The target is an ImmA/IrrE family metallo-endopeptidase from Eubacteriales Family XIII. Incertae Sedis, possibly a single domain of it.

Target sequence: METTFNVLGIKITVKEVPVVNKYKPAAGEYDPLTNTITLDESLPRDLKGQTLMHELLHAICFLTGQYDLYEDETAIQSLASALYFLFKNNQF

Starting minibinder: DDREEVVAALRQLAESFGVDISDEELDRLPESDDFETEAMRILRRIFRRAAEARAASSSPAAARAAAEMDDDGVAEFFRENGDVFVRRFLQ

Folding the sequences together gives this model.
Amino acid sequence: METTFNVLGIKITVKEVPVVNKYKPAAGEYDPLTNTITLDESLPRDLKGQTLMHELLHAICFLTGQYDLYEDETAIQSLASALYFLFKNNQF
Amino acid sequence: DDREEVVAALRQLAESFGVDISDEELDRLPESDDFETEAMRILRRIFRRAAEARAASSSPAAARAAAEMDDDGVAEFFRENGDVFVRRFLQ
């Protein structure tokens, strides 16, 4: 199942899969070569949403050249948690 | 507190993308009756700068696309993507 986001004029494809990375455990992953986000299909809905926000932040950082932030997993996780809360509590 | 976490996130994003948001404005946010709306407006300002940064680092076609992302375009982006996110992953 695929969902698409328009991020800064670029289409980011989101796929839910049984195994995100066969070489290491991962809840989600952003691939800058294909602009694809993969999410573990078994995640509970809240964790899946937080993981998606985490990977979207990676995509935004990559697409804007913010590579120091892109590589900072601790910062990305903190931002993802905060933004997930903001999106969850807003009506669009 | 969740509101303070959002403010910290907005401050870090603003610093990363070079958006000038006063400490007074950010410090006032947690007390706002319209916190979510006001926080989202600040996030939209940051996203607009991110779009400008991408245009500056890209081809002339990308620069024209970024220039067409006025206030209405930024609002539509958040409405379209926020709605998909909420319906698909938060419902």

All structures here are computed, and every verdict on binding comes from a predicted score for the interface, not a measurement.

## Variant 1: A50S

Binder Ala50, in helix 3, grazes target Leu8 and Thr64. What does adding a hydroxyl do?

Prediction: The variant is inferior by the score, and the model cannot place it reliably. A polar group may be poorly suited to the space beside the target's leucine.

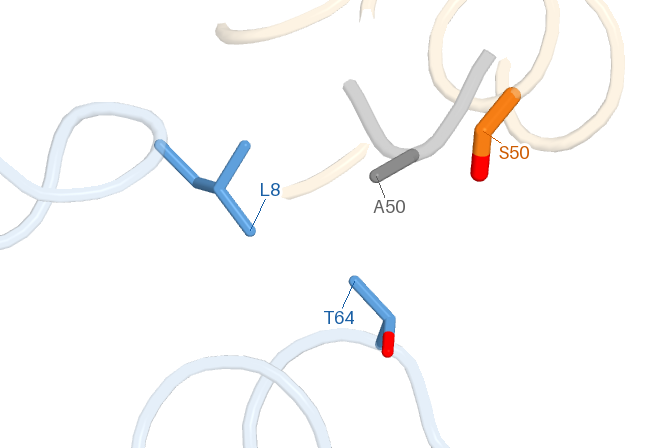
A50S laid onto the earlier pose near target Leu8 and Thr64, with the old side chain gray, the new one orange and target residues blue. Dashes in these pictures mark polar contacts in a single prediction; some don't hold up in repeat predictions, and the text doesn't count them.

## Variant 2: F85R

In helix 5, binder Phe85 nestles among target Phe5, Gly49, Leu52, Met53, Tyr84 and Phe87. How does arginine fare there?

Prediction: This variant is less likely to bind, by the model, and its position is uncertain. The mutation probably forces a charge into a hydrophobic pocket.

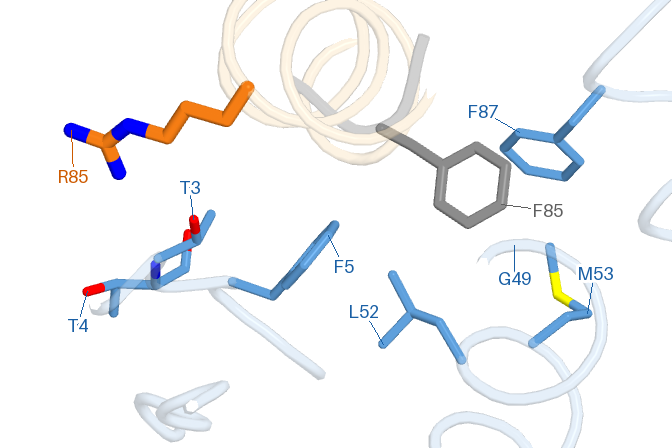
F85R laid onto the earlier pose, with target Phe5, Leu52, Met53 and Phe87.

## Variant 3: A9F

Binder Ala9, in helix 1, rests against target Leu79. What happens with a larger hydrophobic side chain?

Prediction: Predicted affinity is lower, and no dependable complex emerges. There may be too little room for a ring.

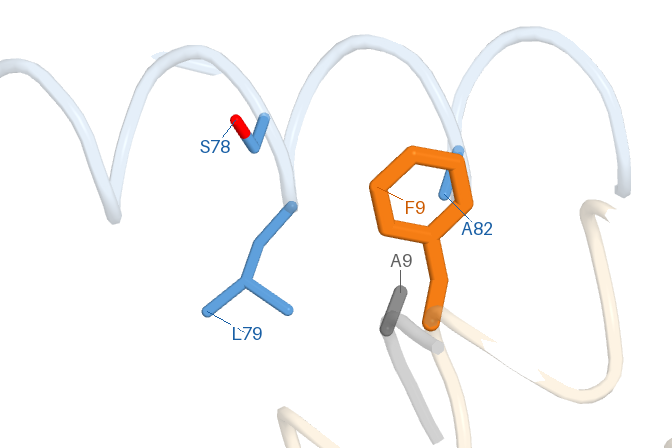
A9F beside target Ser78, Leu79 and Ala82.

## Variant 4: S57R

Binder Ser57, in helix 3, makes no lasting contact with the target. What does arginine change?

Prediction: The mutation is computed to be favorable and is kept. Arg57 hydrogen-bonds to target Tyr67 and the Leu63 backbone, and both it and binder Ala53 pack against target Thr64. Its length apparently reaches partners that serine cannot.

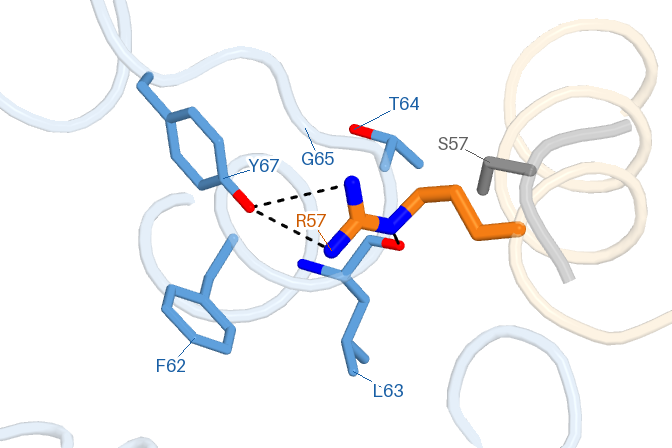
S57R with target Leu63, Thr64 and Tyr67.

## Variant 5: R57T

Binder Arg57 now engages target Leu63, Thr64 and Tyr67. How does threonine compare?

Prediction: It is inferior by the score, so arginine stays. Thr57 only brushes target Leu63. Binder Phe47 picks up target Ile60, but binder Ala53 loses target Thr64. Like serine, threonine seems too short to form the hydrogen bonds.

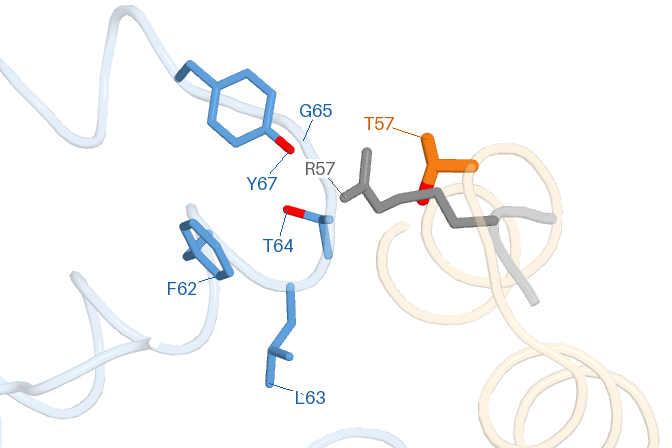
R57T with target Leu63, Thr64 and Tyr67.

## Variant 6: F47Y

Binder Phe47, in helix 3, lies against target Leu8. What is the effect of a hydroxyl on its ring?

Prediction: Predicted affinity is much higher, and the mutation is carried forward. Tyr47 keeps the packing and hydrogen-bonds to the backbone of target Leu8, while binder Val6 and Glu36 gain contact with target Leu86. The hydroxyl plausibly helps seat the binder against an exposed stretch of backbone.

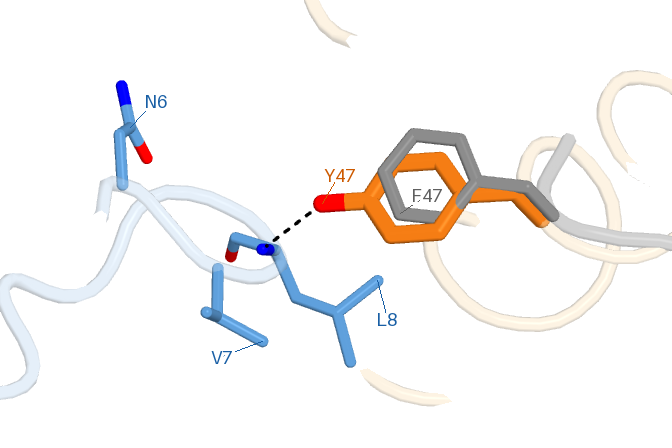
F47Y near target Asn6, Val7 and Leu8.

## Variant 7: F77N

Binder Phe77, in helix 5, covers target Asn6 and Val7. What follows from a smaller, polar residue?

Prediction: By the model, the variant is more likely to bind, and it becomes the best design so far. Asn77 hydrogen-bonds to the backbone of target Asn6, and contacts elsewhere are both gained and lost. This strand seems to suit a polar partner better than a ring.

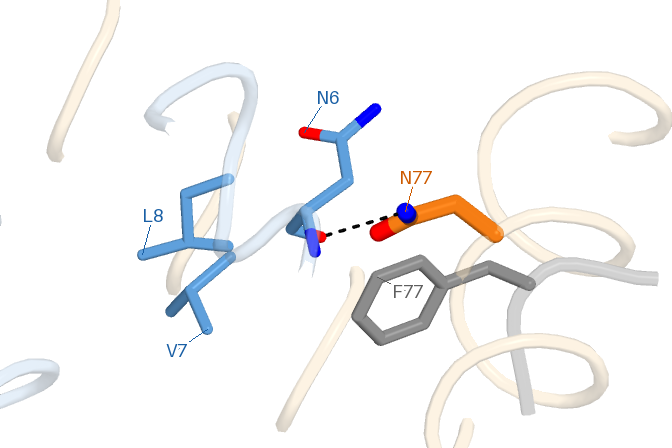
F77N near target Asn6, Val7 and Leu8.

## Variant 8: E36D

Binder Glu36, in helix 3, touches target Asn89 and makes a backbone hydrogen bond with Asn90. Does shortening it matter?

Prediction: The score is essentially unchanged, and glutamate stays. Asp36 only packs against target Asn90, suggesting that the hydrogen bond contributes little.

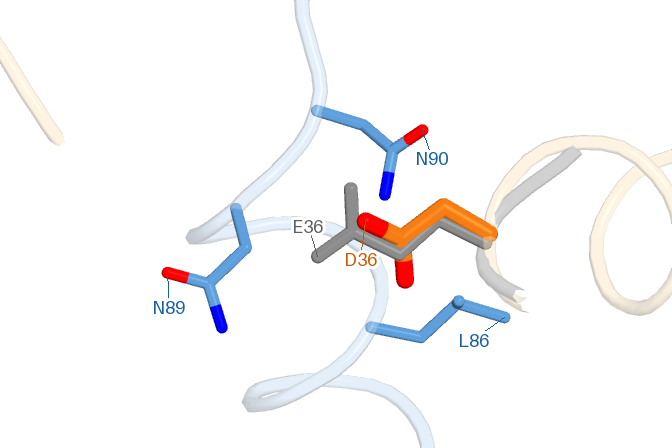
E36D with target Leu86, Asn89 and Asn90.

## Variant 9: L90T

Near the end of helix 5, binder Leu90 leans on target Tyr84 and Lys88. How does threonine do?

Prediction: The variant is superior by the score and is adopted. Thr90 touches the same residues; binder Val86 gains target Phe87, while binder Arg88 and Phe89 lose some packing. These shifts do not clearly explain the gain.

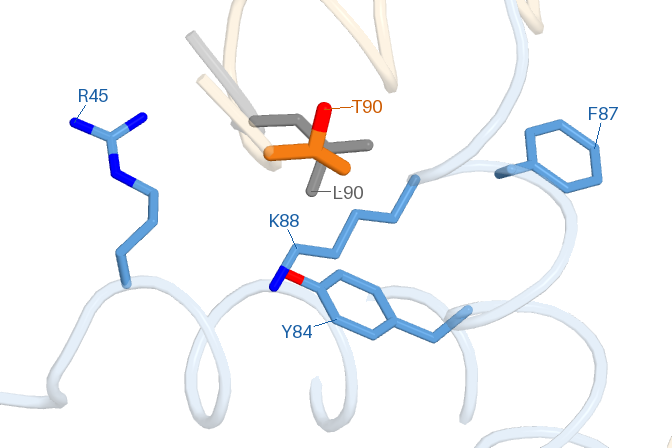
L90T with target Tyr84, Phe87 and Lys88.

## Variant 10: A50D

In the best design so far, binder Ala50 packs against target Leu8. What does a negative charge do here?

Prediction: Aspartate is computed to be strongly unfavorable, leaving no trustworthy binding arrangement. As with serine, a polar group seems unwelcome beside the leucine, and burying a charge would cost more.

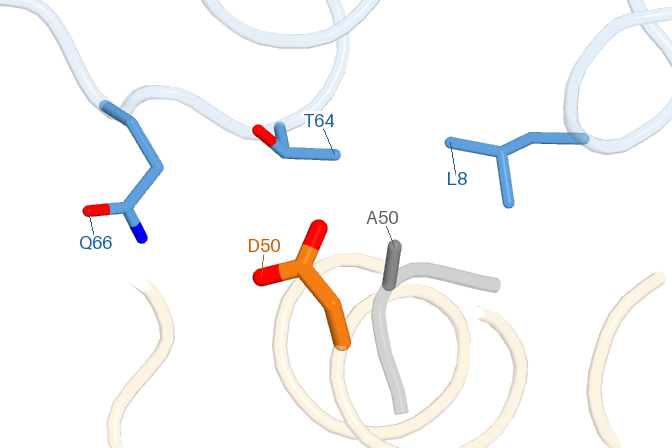
A50D with target Leu8, Thr64 and Gln66.

## Variant 11: R54A

Binder Arg54, in helix 3, lies across target Leu8, Ile10 and Leu63. What if it is trimmed to alanine?

Prediction: Predicted affinity is higher, and the mutation is kept. Ala54 retains only target Leu63. Binder Ala51 replaces Ala50 against target Leu8, and binder Phe17 reaches target Ile60. Binder Tyr47 shifts to target Val7, losing its hydrogen bond, so that bond appears dispensable. Removing a bulky charge may let these hydrophobic surfaces settle together.

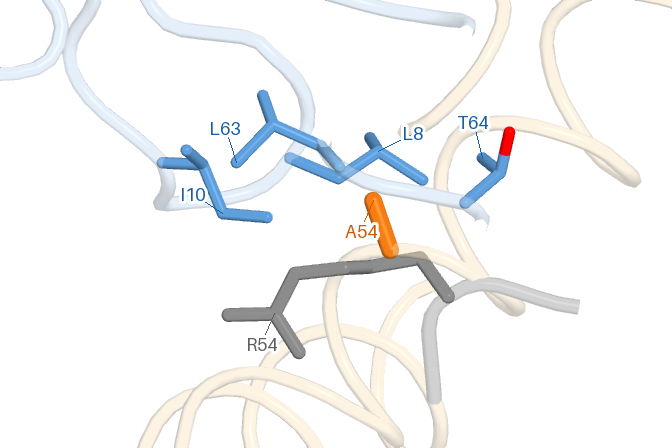
R54A with target Leu8, Ile10 and Leu63.

## Variant 12: E5P

Binder Glu5, early in helix 1, just skims target Ala82. How does proline behave there?

Prediction: The computed effect is neutral, and the mutation is not kept. Pro5 makes the same faint contact. Proline often disrupts helices but tends to be tolerated near their beginnings.

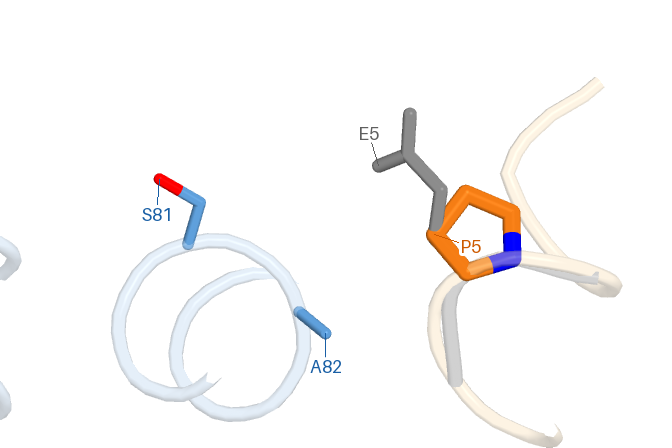
E5P near target Ser81 and Ala82.

## Variant 13: S16R

Binder Ser16, in helix 1, has a backbone hydrogen bond with target Gln66. What does arginine bring?

Prediction: The variant is about as likely to bind, by the model, so serine stays. Arg16 hydrogen-bonds to target Gln66, touches Leu69 and forms a salt bridge with Asp68. However, binder Ala9, Leu13 and Phe17 each lose hydrophobic packing, which may cancel the benefit.

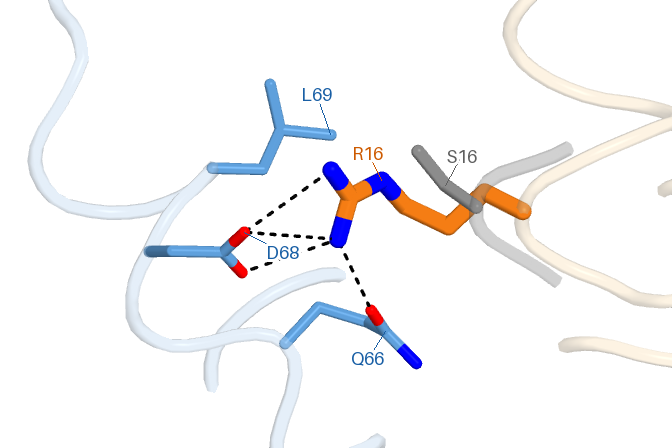
S16R with target Gln66, Asp68 and Leu69.

## Variant 14: L13E

Binder Leu13, in helix 1, sits against target Leu79 and Leu83. How does glutamate compare?

Prediction: Predicted affinity is far lower, and the model finds no convincing placement. The leucines offer a charge no partner, which probably explains the drop.

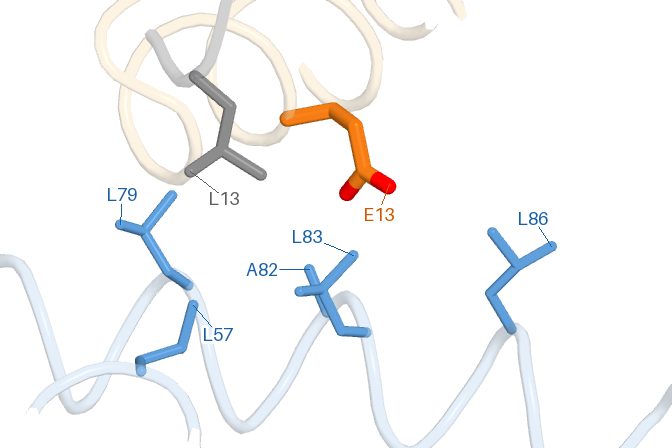
L13E laid onto the earlier pose, with target Leu57, Leu79 and Leu83.

## Variant 15: N81Q

Binder Asn81, in helix 5, touches target Phe5 and hydrogen-bonds to the Asn6 backbone. Does a longer amide make a difference?

Prediction: The two score about equally, and asparagine remains. Gln81 packs on target Asn6 instead of Phe5 but preserves the hydrogen bond, so either amide seems to serve.

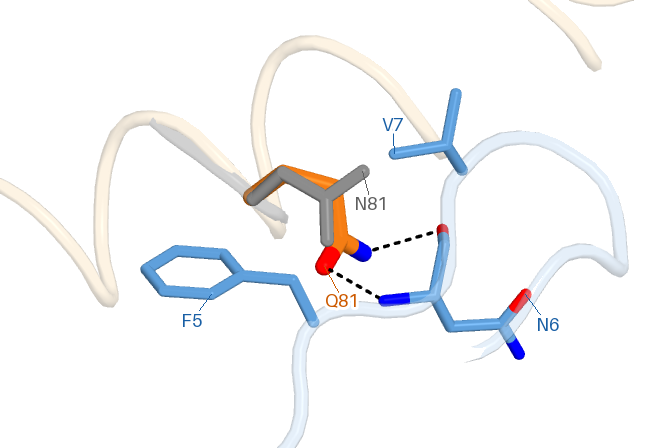
N81Q with target Phe5, Asn6 and Val7.

## Variant 16: A65Q

Binder Ala65, in helix 4, has no regular partner on the target. What does glutamine do?

Prediction: Predicted affinity hardly moves, and alanine stays. Gln65 also makes no stable contact, consistent with a position outside the interface.

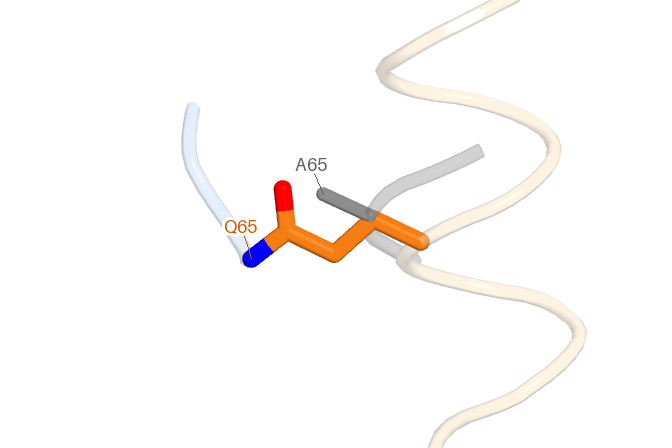
A65Q, with no target residue near enough to draw.

## Variant 17: L13Y

Binder Leu13 still meets target Leu79 and Leu83. What about an aromatic replacement?

Prediction: The variant is markedly inferior by the score. Tyr13 trades target Leu83 for Leu57, and binder Phe17 loses target Ile60, although binder Tyr47 regains its hydrogen bond. Together with the glutamate result, this suggests a site that needs a nonpolar side chain of about leucine's size.

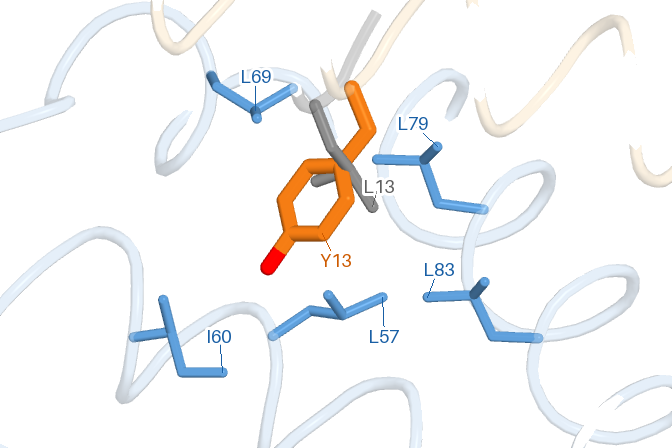
L13Y with target Leu57, Ile60, Leu79 and Leu83.

## Variant 18: Q91D

Gln91, the binder's C-terminal residue, lightly touches target Arg45. What happens with aspartate?

Prediction: The mutation is computed to be roughly neutral and is not adopted. Asp91 lies near the similarly charged target Asp46, but any repulsion may count for little at a flexible chain end.

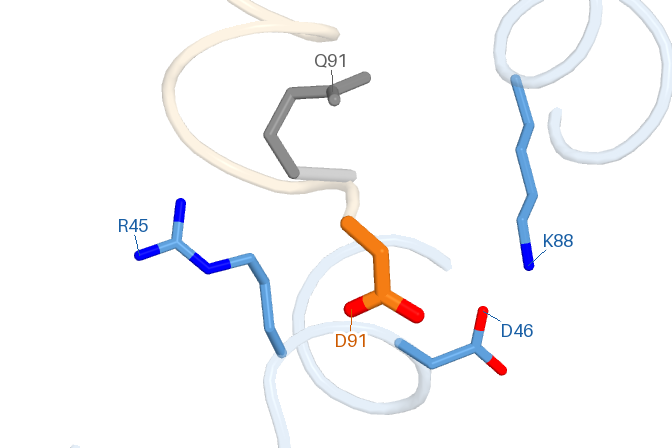
Q91D near target Arg45, Asp46 and Lys88.

## What the target wants

The best design overall is variant 11, combining F47Y, R54A, S57R, F77N and L90T. Its interface is modelled with confidence, and its predicted affinity is far higher than the starting design's.

Final sequence: DDREEVVAALRQLAESFGVDISDEELDRLPESDDFETEAMRILRRIYRRAAEAAAARSSPAAARAAAEMDDDGVAENFRENGDVFVRRFTQ

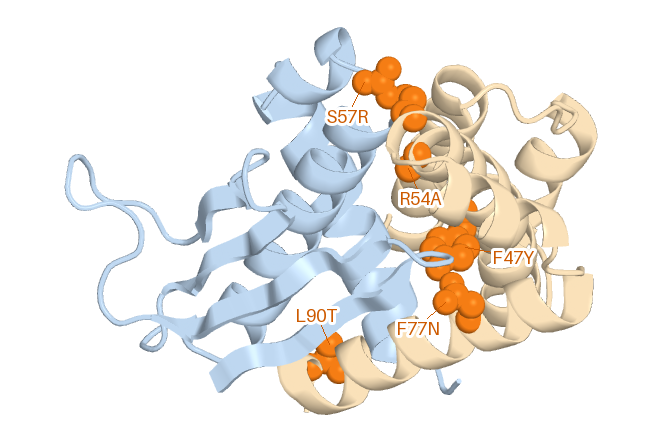
The final complex, with the target pale blue, the binder pale orange and the mutated side chains as orange spheres.

The predictions favor a hydrophobic core: binder Phe85 in the pocket around target Leu52, Met53 and Phe87, and binder Leu13 against target Leu79 and Leu83. Binder Phe17, Met40, Leu43 and Phe89 add packing, though they are untested. Alanine is preferred at binder positions 9, 50 and 54, where space appears limited or the target is nonpolar.

Around that core, the model favors polar groups that can reach the target's backbone: binder Asn77 and an amide at 81 for target Asn6, and binder Arg57 for target Leu63 and nearby Tyr67. Tyrosine at binder position 47 and threonine at 90 are also preferred, for less certain reasons.

The predictions argue against charge at binder positions 13, 50 and 85, even a hydroxyl at 50, rings at 9 and 13, and a short side chain at 57. Extra polar contacts are not expected to help when they cost hydrophobic packing.